# Substitutions in a nanobody against an Ignavibacteriota sorting-domain protein

The target was a secretion system C-terminal sorting domain-containing protein from Ignavibacteriota.

Target sequence: MEQNYPNPFNPTTKIRFSVPSQLRGSSLSSNVTLKVFDIYGNEIATLVDGELNSGEHSVVFDATGLPIGEYFYRLSSPTFSQTKSMGIIK

Starting nanobody, numbered sequentially along the chain: QVQLQESGGGLVQPGGSLRLSCAASGRLYHNPRYSWFRQAPGKEREFVATAGNSGKISFYADSVQGRFTVSRDNAKNTVYLQMNSLKPEDTAVYYCAIVMVDEDDEIKPYWGQGTQVTVSS

Folding the sequences together gives this model.
Amino acid sequence: MEQNYPNPFNPTTKIRFSVPSQLRGSSLSSNVTLKVFDIYGNEIATLVDGELNSGEHSVVFDATGLPIGEYFYRLSSPTFSQTKSMGIIK
Amino acid sequence: QVQLQESGGGLVQPGGSLRLSCAASGRLYHNPRYSWFRQAPGKEREFVATAGNSGKISFYADSVQGRFTVSRDNAKNTVYLQMNSLKPEDTAVYYCAIVMVDEDDEIKPYWGQGTQVTVSS
Repeated sequence: MEQNYPNPFNPTTKIRFSVPSQLRGSSLSSNVTLKVFDIYGNEIATLVDGELNSGEHSVVFDATGLPIGEYFYRLSSPTFSQTKSMGIIK
Repeated sequence: QVQLQESGGGLVQPGGSLRLSCAASGRLYHNPRYSWFRQAPGKEREFVATAGNSGKISFYADSVQGRFTVSRDNAKNTVYLQMNSLKPEDTAVYYCAIVMVDEDDEIKPYWGQGTQVTVSS
């Protein structure tokens, strides 16, 4: 998963990530979530929640209405997770 | 187990300056994020500033932009908040926070106990 760009941002940023291929048989997709959290670990948004094909993906996050500050985004699958920070500004 | 100690608060006249410090001790994970928050009486805790690190820039709440400067000394595990042109509205308890992502990919916030800043004529 890549660092979001722009960072910090107002009000939108792009998050790019890869879904790896499964080693088993014909499965070319994985259940993936991409969620946004505040510094307290509270879930603020879900940007992706579903089955995605292996390969490169991107999503736009619109933070309109969220306070200025530090936030975190986590890409998760049954076998993998990665969390990075991002800054929301005005 | 991270412990934070703020210092440098006090009473100051409007237009004055203060410098806050926050020293961290204990186990620090990779790339900790240092932030300042504040809480005035009867209000919720609000974001003030985040220190830049590793290609990320420092950024500020609109209410303090241009007046406050955050910095860090990684060798001392210390973050600073230089507060200039202070206003009565800046009166609050100021908290240091470190937020880290641990080895289990979990968000771990740590808070100091706060230091009082009072701006009055």

All structures and binding outcomes here were computed, and none has experimental support.

## D105N

Predicted engagement of the target by the D105N variant was essentially unchanged. In the binder's CDR3, D105 formed a salt bridge with target R74 and hydrogen-bonded along the S81–T83 strand. Asparagine lost the salt bridge but kept backbone hydrogen bonds to R74 and that strand, suggesting that a similarly sized polar residue could do without the charge. The starting design remained the reference.

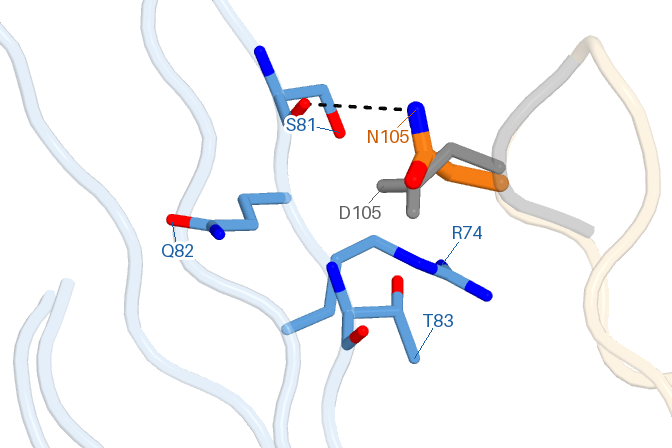
D105N beside target R74, S81, Q82 and T83, with the old side chain gray, the new one orange and target residues blue. The close-ups each come from a single predicted structure, whose polar contacts are dashed; only those that persist from model to model count as bonds in the text.

## F59V/I107T

Predicted affinity fell sharply with F59V/I107T. In the reference, CDR2 residue F59 lay against target G69, E70, G87 and I89, while CDR3 residue I107 rested on target F37 and F72. The variant could not be placed reliably. Shrinking both hydrophobic side chains probably left these patches poorly covered, though their effects could not be separated.

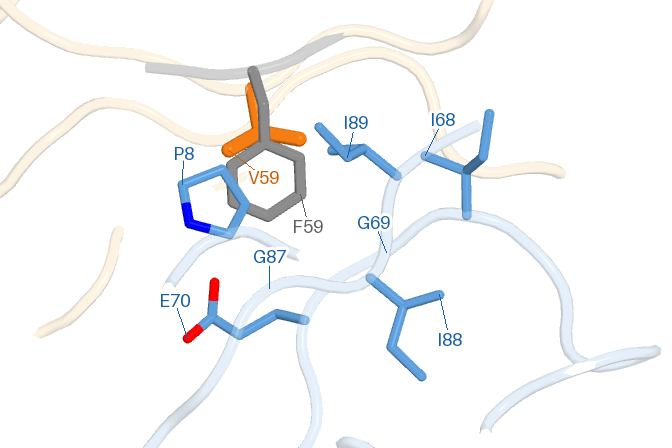
F59V, overlaid on the reference pose, near target G69, E70, G87 and I89.

## F59K/V99M

The modelled grip of the F59K/V99M variant loosened greatly, and no dependable pose emerged. Lysine put a flexible, charged chain in place of the binder's flat ring. Methionine lengthened CDR3 residue V99, which had sat against target I39 and F72. Either a buried charge or crowding could have been responsible.

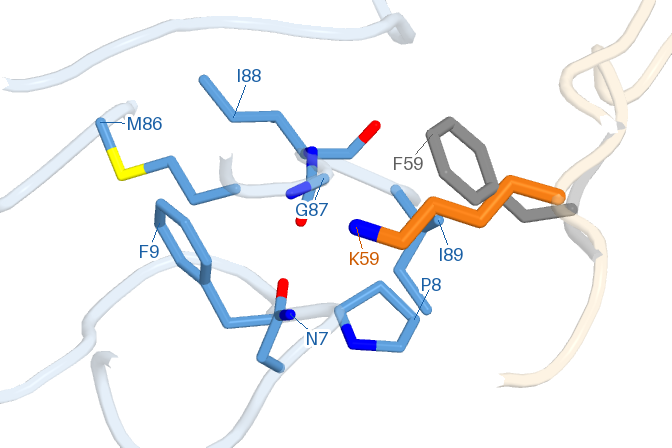
F59K, overlaid on the reference pose, near target P8, G87 and I89.

## F59Y/D105F

Predicted engagement by the F59Y/D105F variant waned severely, leaving its position on the target uncertain. Tyrosine added only a hydroxyl to the binder's ring, whereas phenylalanine replaced the carboxylate facing target R74, S81 and T83 with a bulky nonpolar group. The latter seemed the likelier cause, but it was not tested alone.

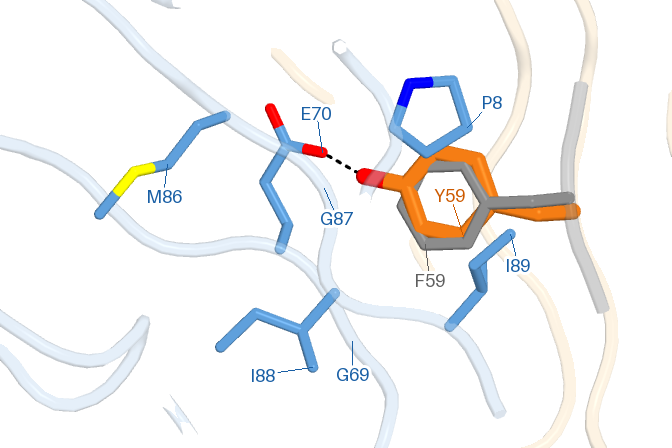
F59Y near target P8, G69, E70, G87 and I89.

## I107V/P109S

For I107V/P109S, computed affinity dropped steeply, again without a trustworthy pose. Valine shortened the side chain covering target F37 and F72. Serine replaced a CDR3 proline that only grazed target I39. Reduced hydrophobic contact, a more flexible loop, or both might explain the loss.

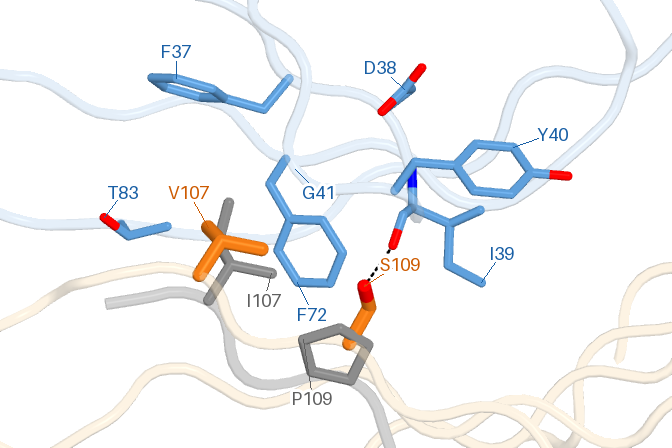
I107V/P109S near target F37, I39 and F72.

## I57L/F59L

The predicted grip of the I57L/F59L variant loosened. In CDR2, I57 had leaned on target P8, but L57 found no lasting contact. L59 reached P8 and kept G69 and G87 while losing E70 and I89. Hydrophobicity alone apparently could not replace the original shapes, and the starting design stayed the reference.

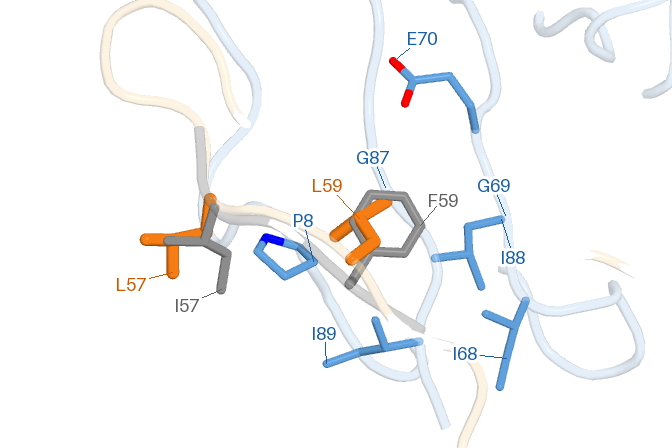
I57L/F59L near target P8, G69, G87 and I89.

## K56G/V101I

Predicted engagement by the K56G/V101I variant intensified. Glycine gave up the hydrogen bond from CDR2 residue K56 to target S85. In CDR3, I101 touched target F72 and T83, as valine had. Its extra carbon may have filled that space better, although the contacts did not show which substitution helped. This variant became the reference.

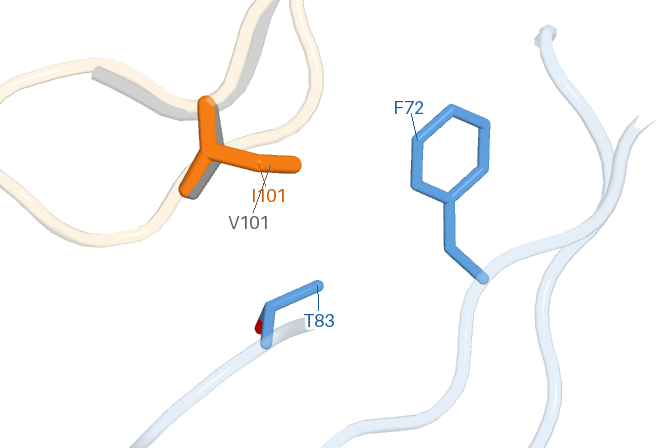
V101I against target F72 and T83.

## T50G/F59Y

Computed affinity went down with T50G/F59Y. Glycine removed the light touch of CDR2 residue T50 on target E70. Y59 gained hydrogen bonds to E70 and contact with G69, and kept I89, but left P8 and G87. The new polar contacts may not have offset the lost packing, or glycine may have made CDR2 less stable. Neither substitution was kept.

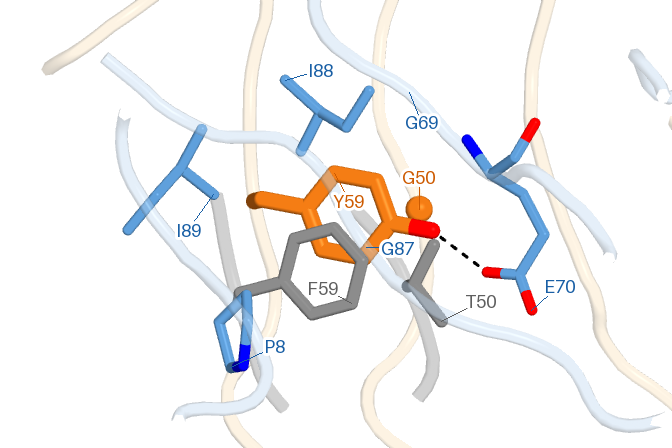
T50G/F59Y near target P8, G69, E70, G87 and I89.

## R33K/T50S

The modelled grip of the R33K/T50S variant neither tightened nor loosened appreciably. CDR1 residue R33 had formed a salt bridge with target E70 and a hydrogen bond to S85, whereas lysine merely rested against S85. Meanwhile, binder S50 hydrogen-bonded to E70, and F59 picked up target I68. These gains may have balanced the losses, and the reference was retained.

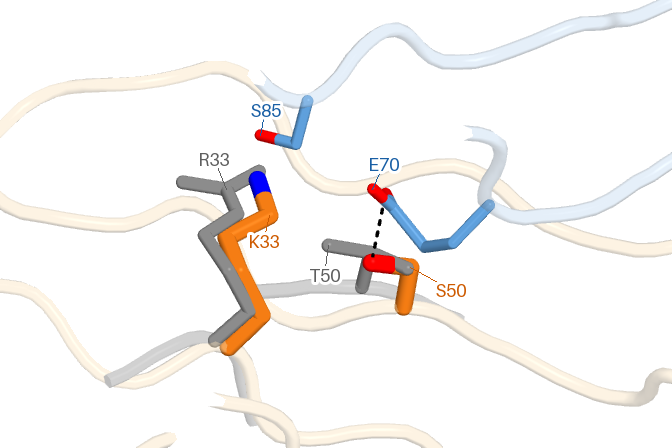
R33K/T50S beside target E70 and S85.

## G56R/P109T

Predicted engagement by the G56R/P109T variant strengthened. Where glycine had made no stable contact, R56 formed a salt bridge with target E70 and hydrogen bonds to Q3 and S85. T109 traded proline's packing on target I39 for a hydrogen bond to its backbone, and binder F59 gained target I68. Arginine's reach and threonine's hydroxyl both plausibly contributed. The pair was carried into the new reference.

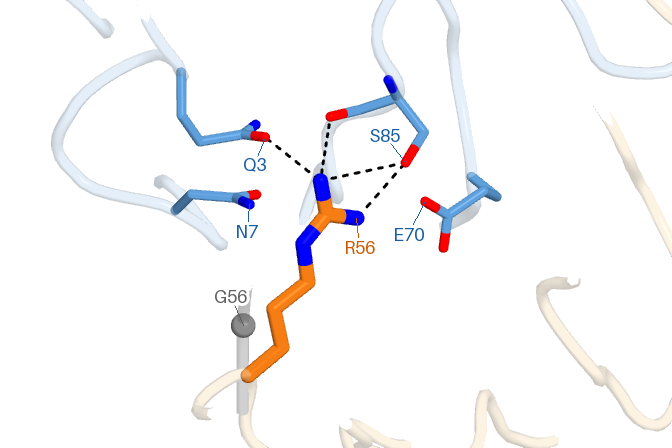
G56R among target Q3, N7, E70 and S85.

## R33K/D105G

With R33K/D105G, predicted affinity declined. K33 still touched target E70 but lost the salt bridge. G105 kept main-chain hydrogen bonds to target R74 and T83 while surrendering all of aspartate's side-chain contacts. Binder R56 also lost a hydrogen bond to target S85 and gained contact with N7 and P8. Since asparagine had been tolerated at 105, losing the polar side chain probably mattered more than losing its charge, though R33K could have contributed.

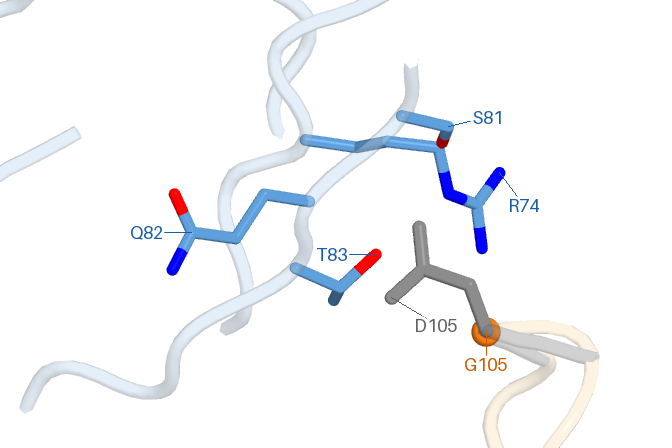
D105G beside target R74, S81, Q82 and T83.

## F59D

The predicted grip of the F59D variant loosened drastically, and no convincing pose remained. In the reference, the ring covered target P8, I68, G69, G87 and I89. Aspartate was probably too small and too polar for this largely nonpolar patch, and nearby target E70 may have repelled it. Here the loss could be assigned to binder position 59 alone.

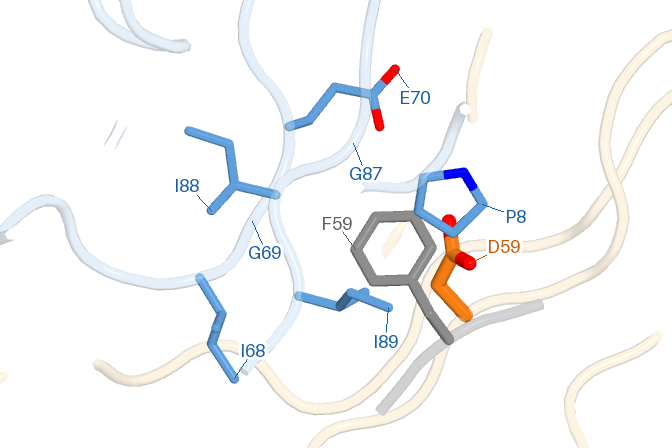
F59D near target P8, I68, G69, E70, G87 and I89.

## I101L/T109S

Modelled engagement by the I101L/T109S variant waned. L101 still met target F72 and T83, and S109 kept the hydrogen bond to the I39 backbone. Elsewhere, binder I107 gained target I39 and G41, while D105 lost its hold on Q82 and its packing against S81. Both substitutions removed branching next to the backbone, which may have let CDR3 shift. Neither was adopted.

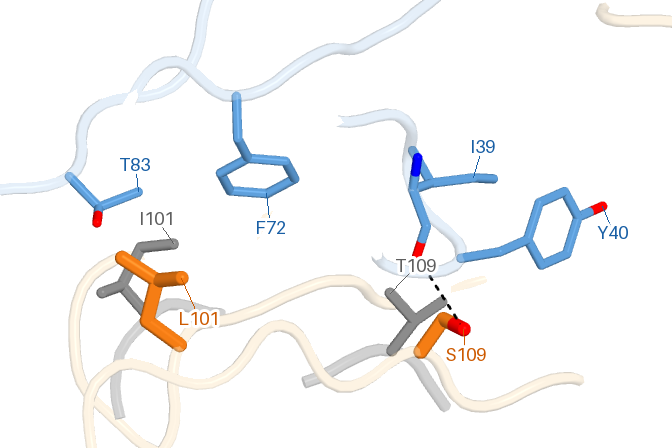
I101L/T109S near target I39, Y40, F72 and T83.

## R33L/D105E

Predicted affinity was lower for R33L/D105E. L33 touched target F72 instead of pairing with E70. E105 kept its charge and some backbone hydrogen bonds, yet lost the R74 salt bridge and the side-chain hydrogen bonds to target S81 and T83, perhaps because it was too long. Binder F59 gained target E70, while framework W111 lost target I39. Either substitution could have driven the decline.

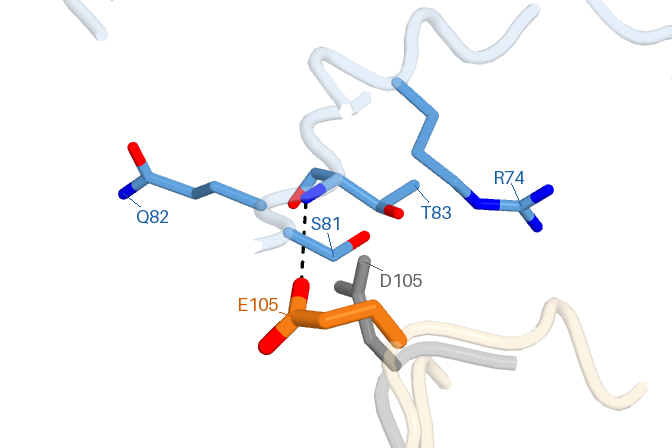
D105E beside target R74, S81, Q82 and T83.

## D105L/I107V

The computed grip of the D105L/I107V variant slackened greatly, with no reliable placement on the target. Leucine could not reproduce aspartate's side-chain bonds to target R74, S81 and T83, and valine offered less surface to target F37 and F72. The result echoed the earlier large losses involving these binder positions, without separating them.

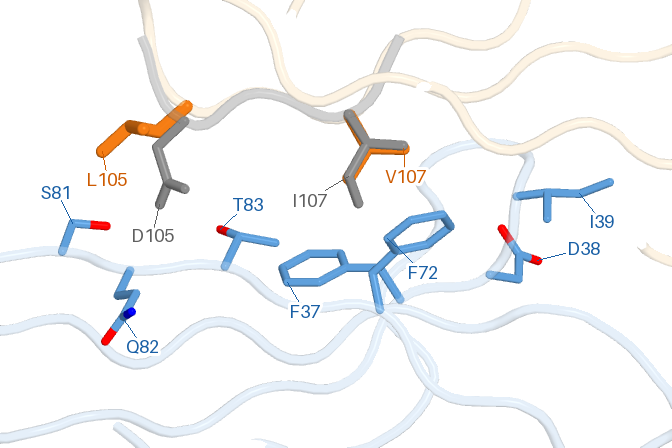
D105L/I107V near target F37, F72, S81 and T83.

## F59Y

Predicted engagement by the F59Y variant persisted at about the same level. Tyrosine preserved all the ring's packing partners and added hydrogen bonds to target E70 and the G69 backbone, while binder T50 settled against E70. The cost of desolvating the hydroxyl may have cancelled these gains. This pointed toward D105F and T50G as the liabilities in the earlier tyrosine pairs, although the backgrounds differed. The reference kept phenylalanine.

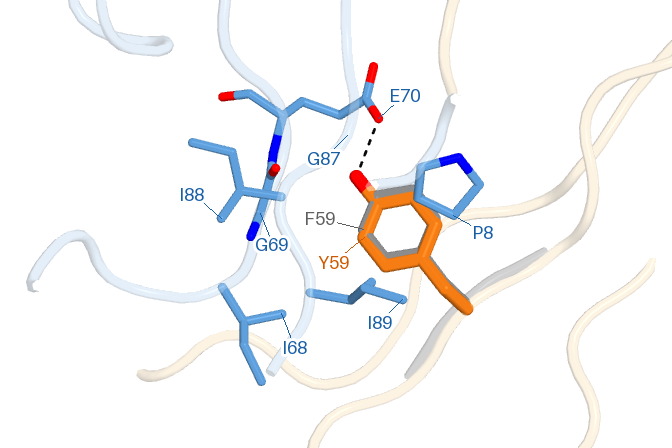
F59Y near target P8, I68, G69, E70, G87 and I89.

## P32F/E106R

Computed affinity decreased with P32F/E106R. Neither proline nor phenylalanine at CDR1 position 32 held a contact with the target. In CDR3, E106 had formed a salt bridge with target R74, which R106 only brushed, and binder F59 lost target I68. Charge reversal was the readiest explanation, though an effect of P32F on loop shape remained possible.

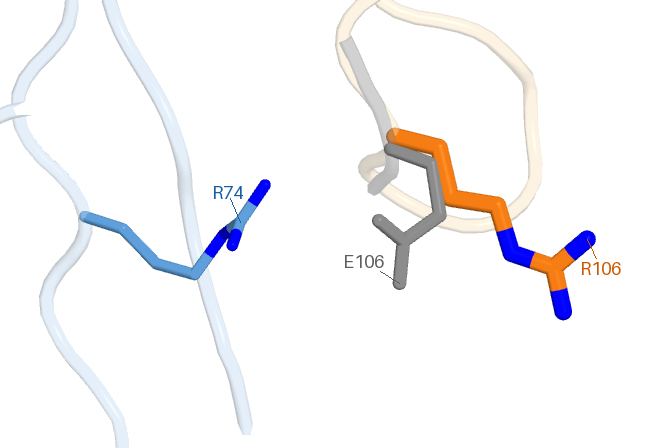
E106R beside target R74.

## F59L

The modelled grip of the F59L variant loosened. Leucine retained only target P8, losing I68, G69, G87 and I89. Together with the tolerated tyrosine, this suggested that the patch needed the breadth of an aromatic ring. The reference stood.

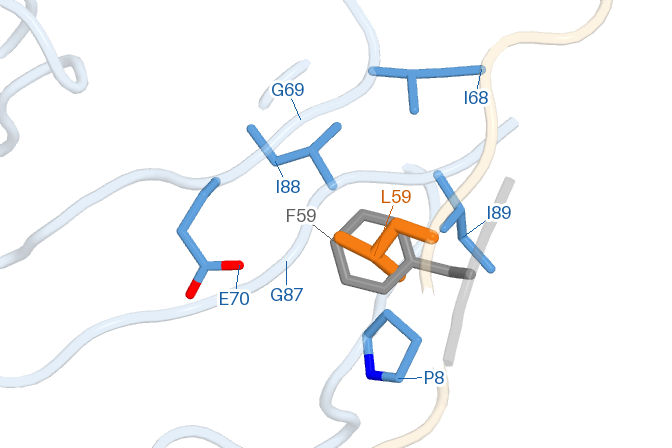
F59L near target P8, I68, G69, G87 and I89.

## V99T

Predicted engagement by the V99T variant intensified. Threonine, similar in shape to valine but bearing a hydroxyl, stayed against target F72 and lost I39. No new hydrogen bond to the target appeared, so the contacts did not explain the gain. The substitution was kept.

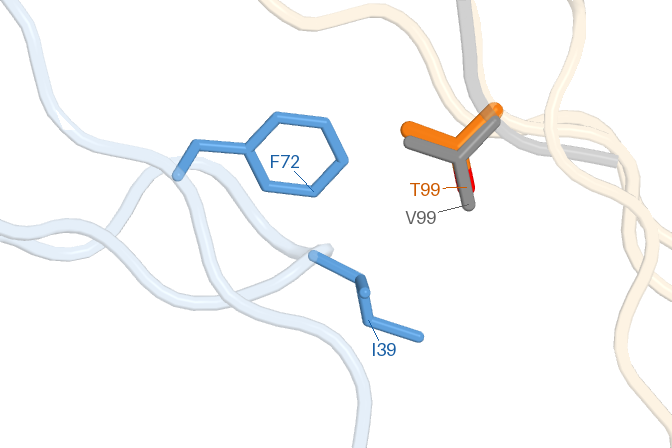
V99T near target I39 and F72.

## What the predictions favor for this target

The best design carried K56R/V99T/V101I/P109T. Its predicted binding was far better than that of the starting nanobody, with moderate confidence in the modelled interface.

Final sequence: QVQLQESGGGLVQPGGSLRLSCAASGRLYHNPRYSWFRQAPGKEREFVATAGNSGRISFYADSVQGRFTVSRDNAKNTVYLQMNSLKPEDTAVYYCAITMIDEDDEIKTYWGQGTQVTVSS

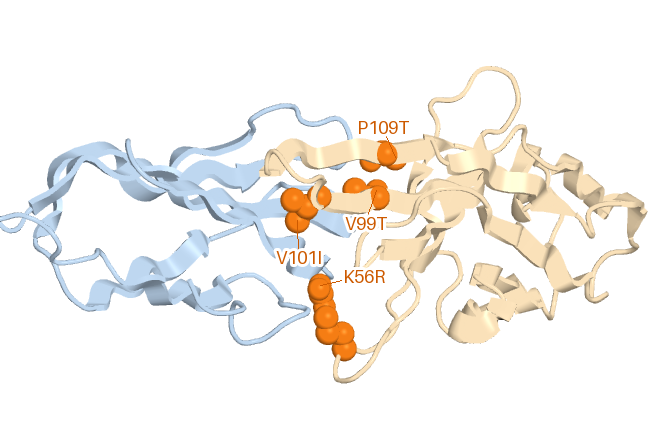
The final complex, with the target pale blue, the binder pale orange and side chains that differ from the start as orange spheres.

The predictions favored an aromatic ring, phenylalanine or tyrosine, at binder position 59 to span target P8, I68, G69, G87 and I89. Around target F72, they favored the branched side chains of binder T99, I101 and I107. Binder T109 hydrogen-bonded to the target I39 backbone. Framework residues added untested nonpolar contacts: binder F37 and W111 on target I39, and binder F47 on target I68 and G69.

The preferred polar contacts were complementary. Binder R33 and R56 paired with target E70, and binder D105 and E106 with target R74. Position 105 appeared to need a short polar side chain along the target's S81–T83 strand, with asparagine an acceptable alternative.

The clearest thing to avoid was a nonaromatic residue at binder position 59, especially a charged one. Evidence from paired substitutions also argued against shrinking I107, reversing the charge of E106, or making position 105 hydrophobic, longer or glycine.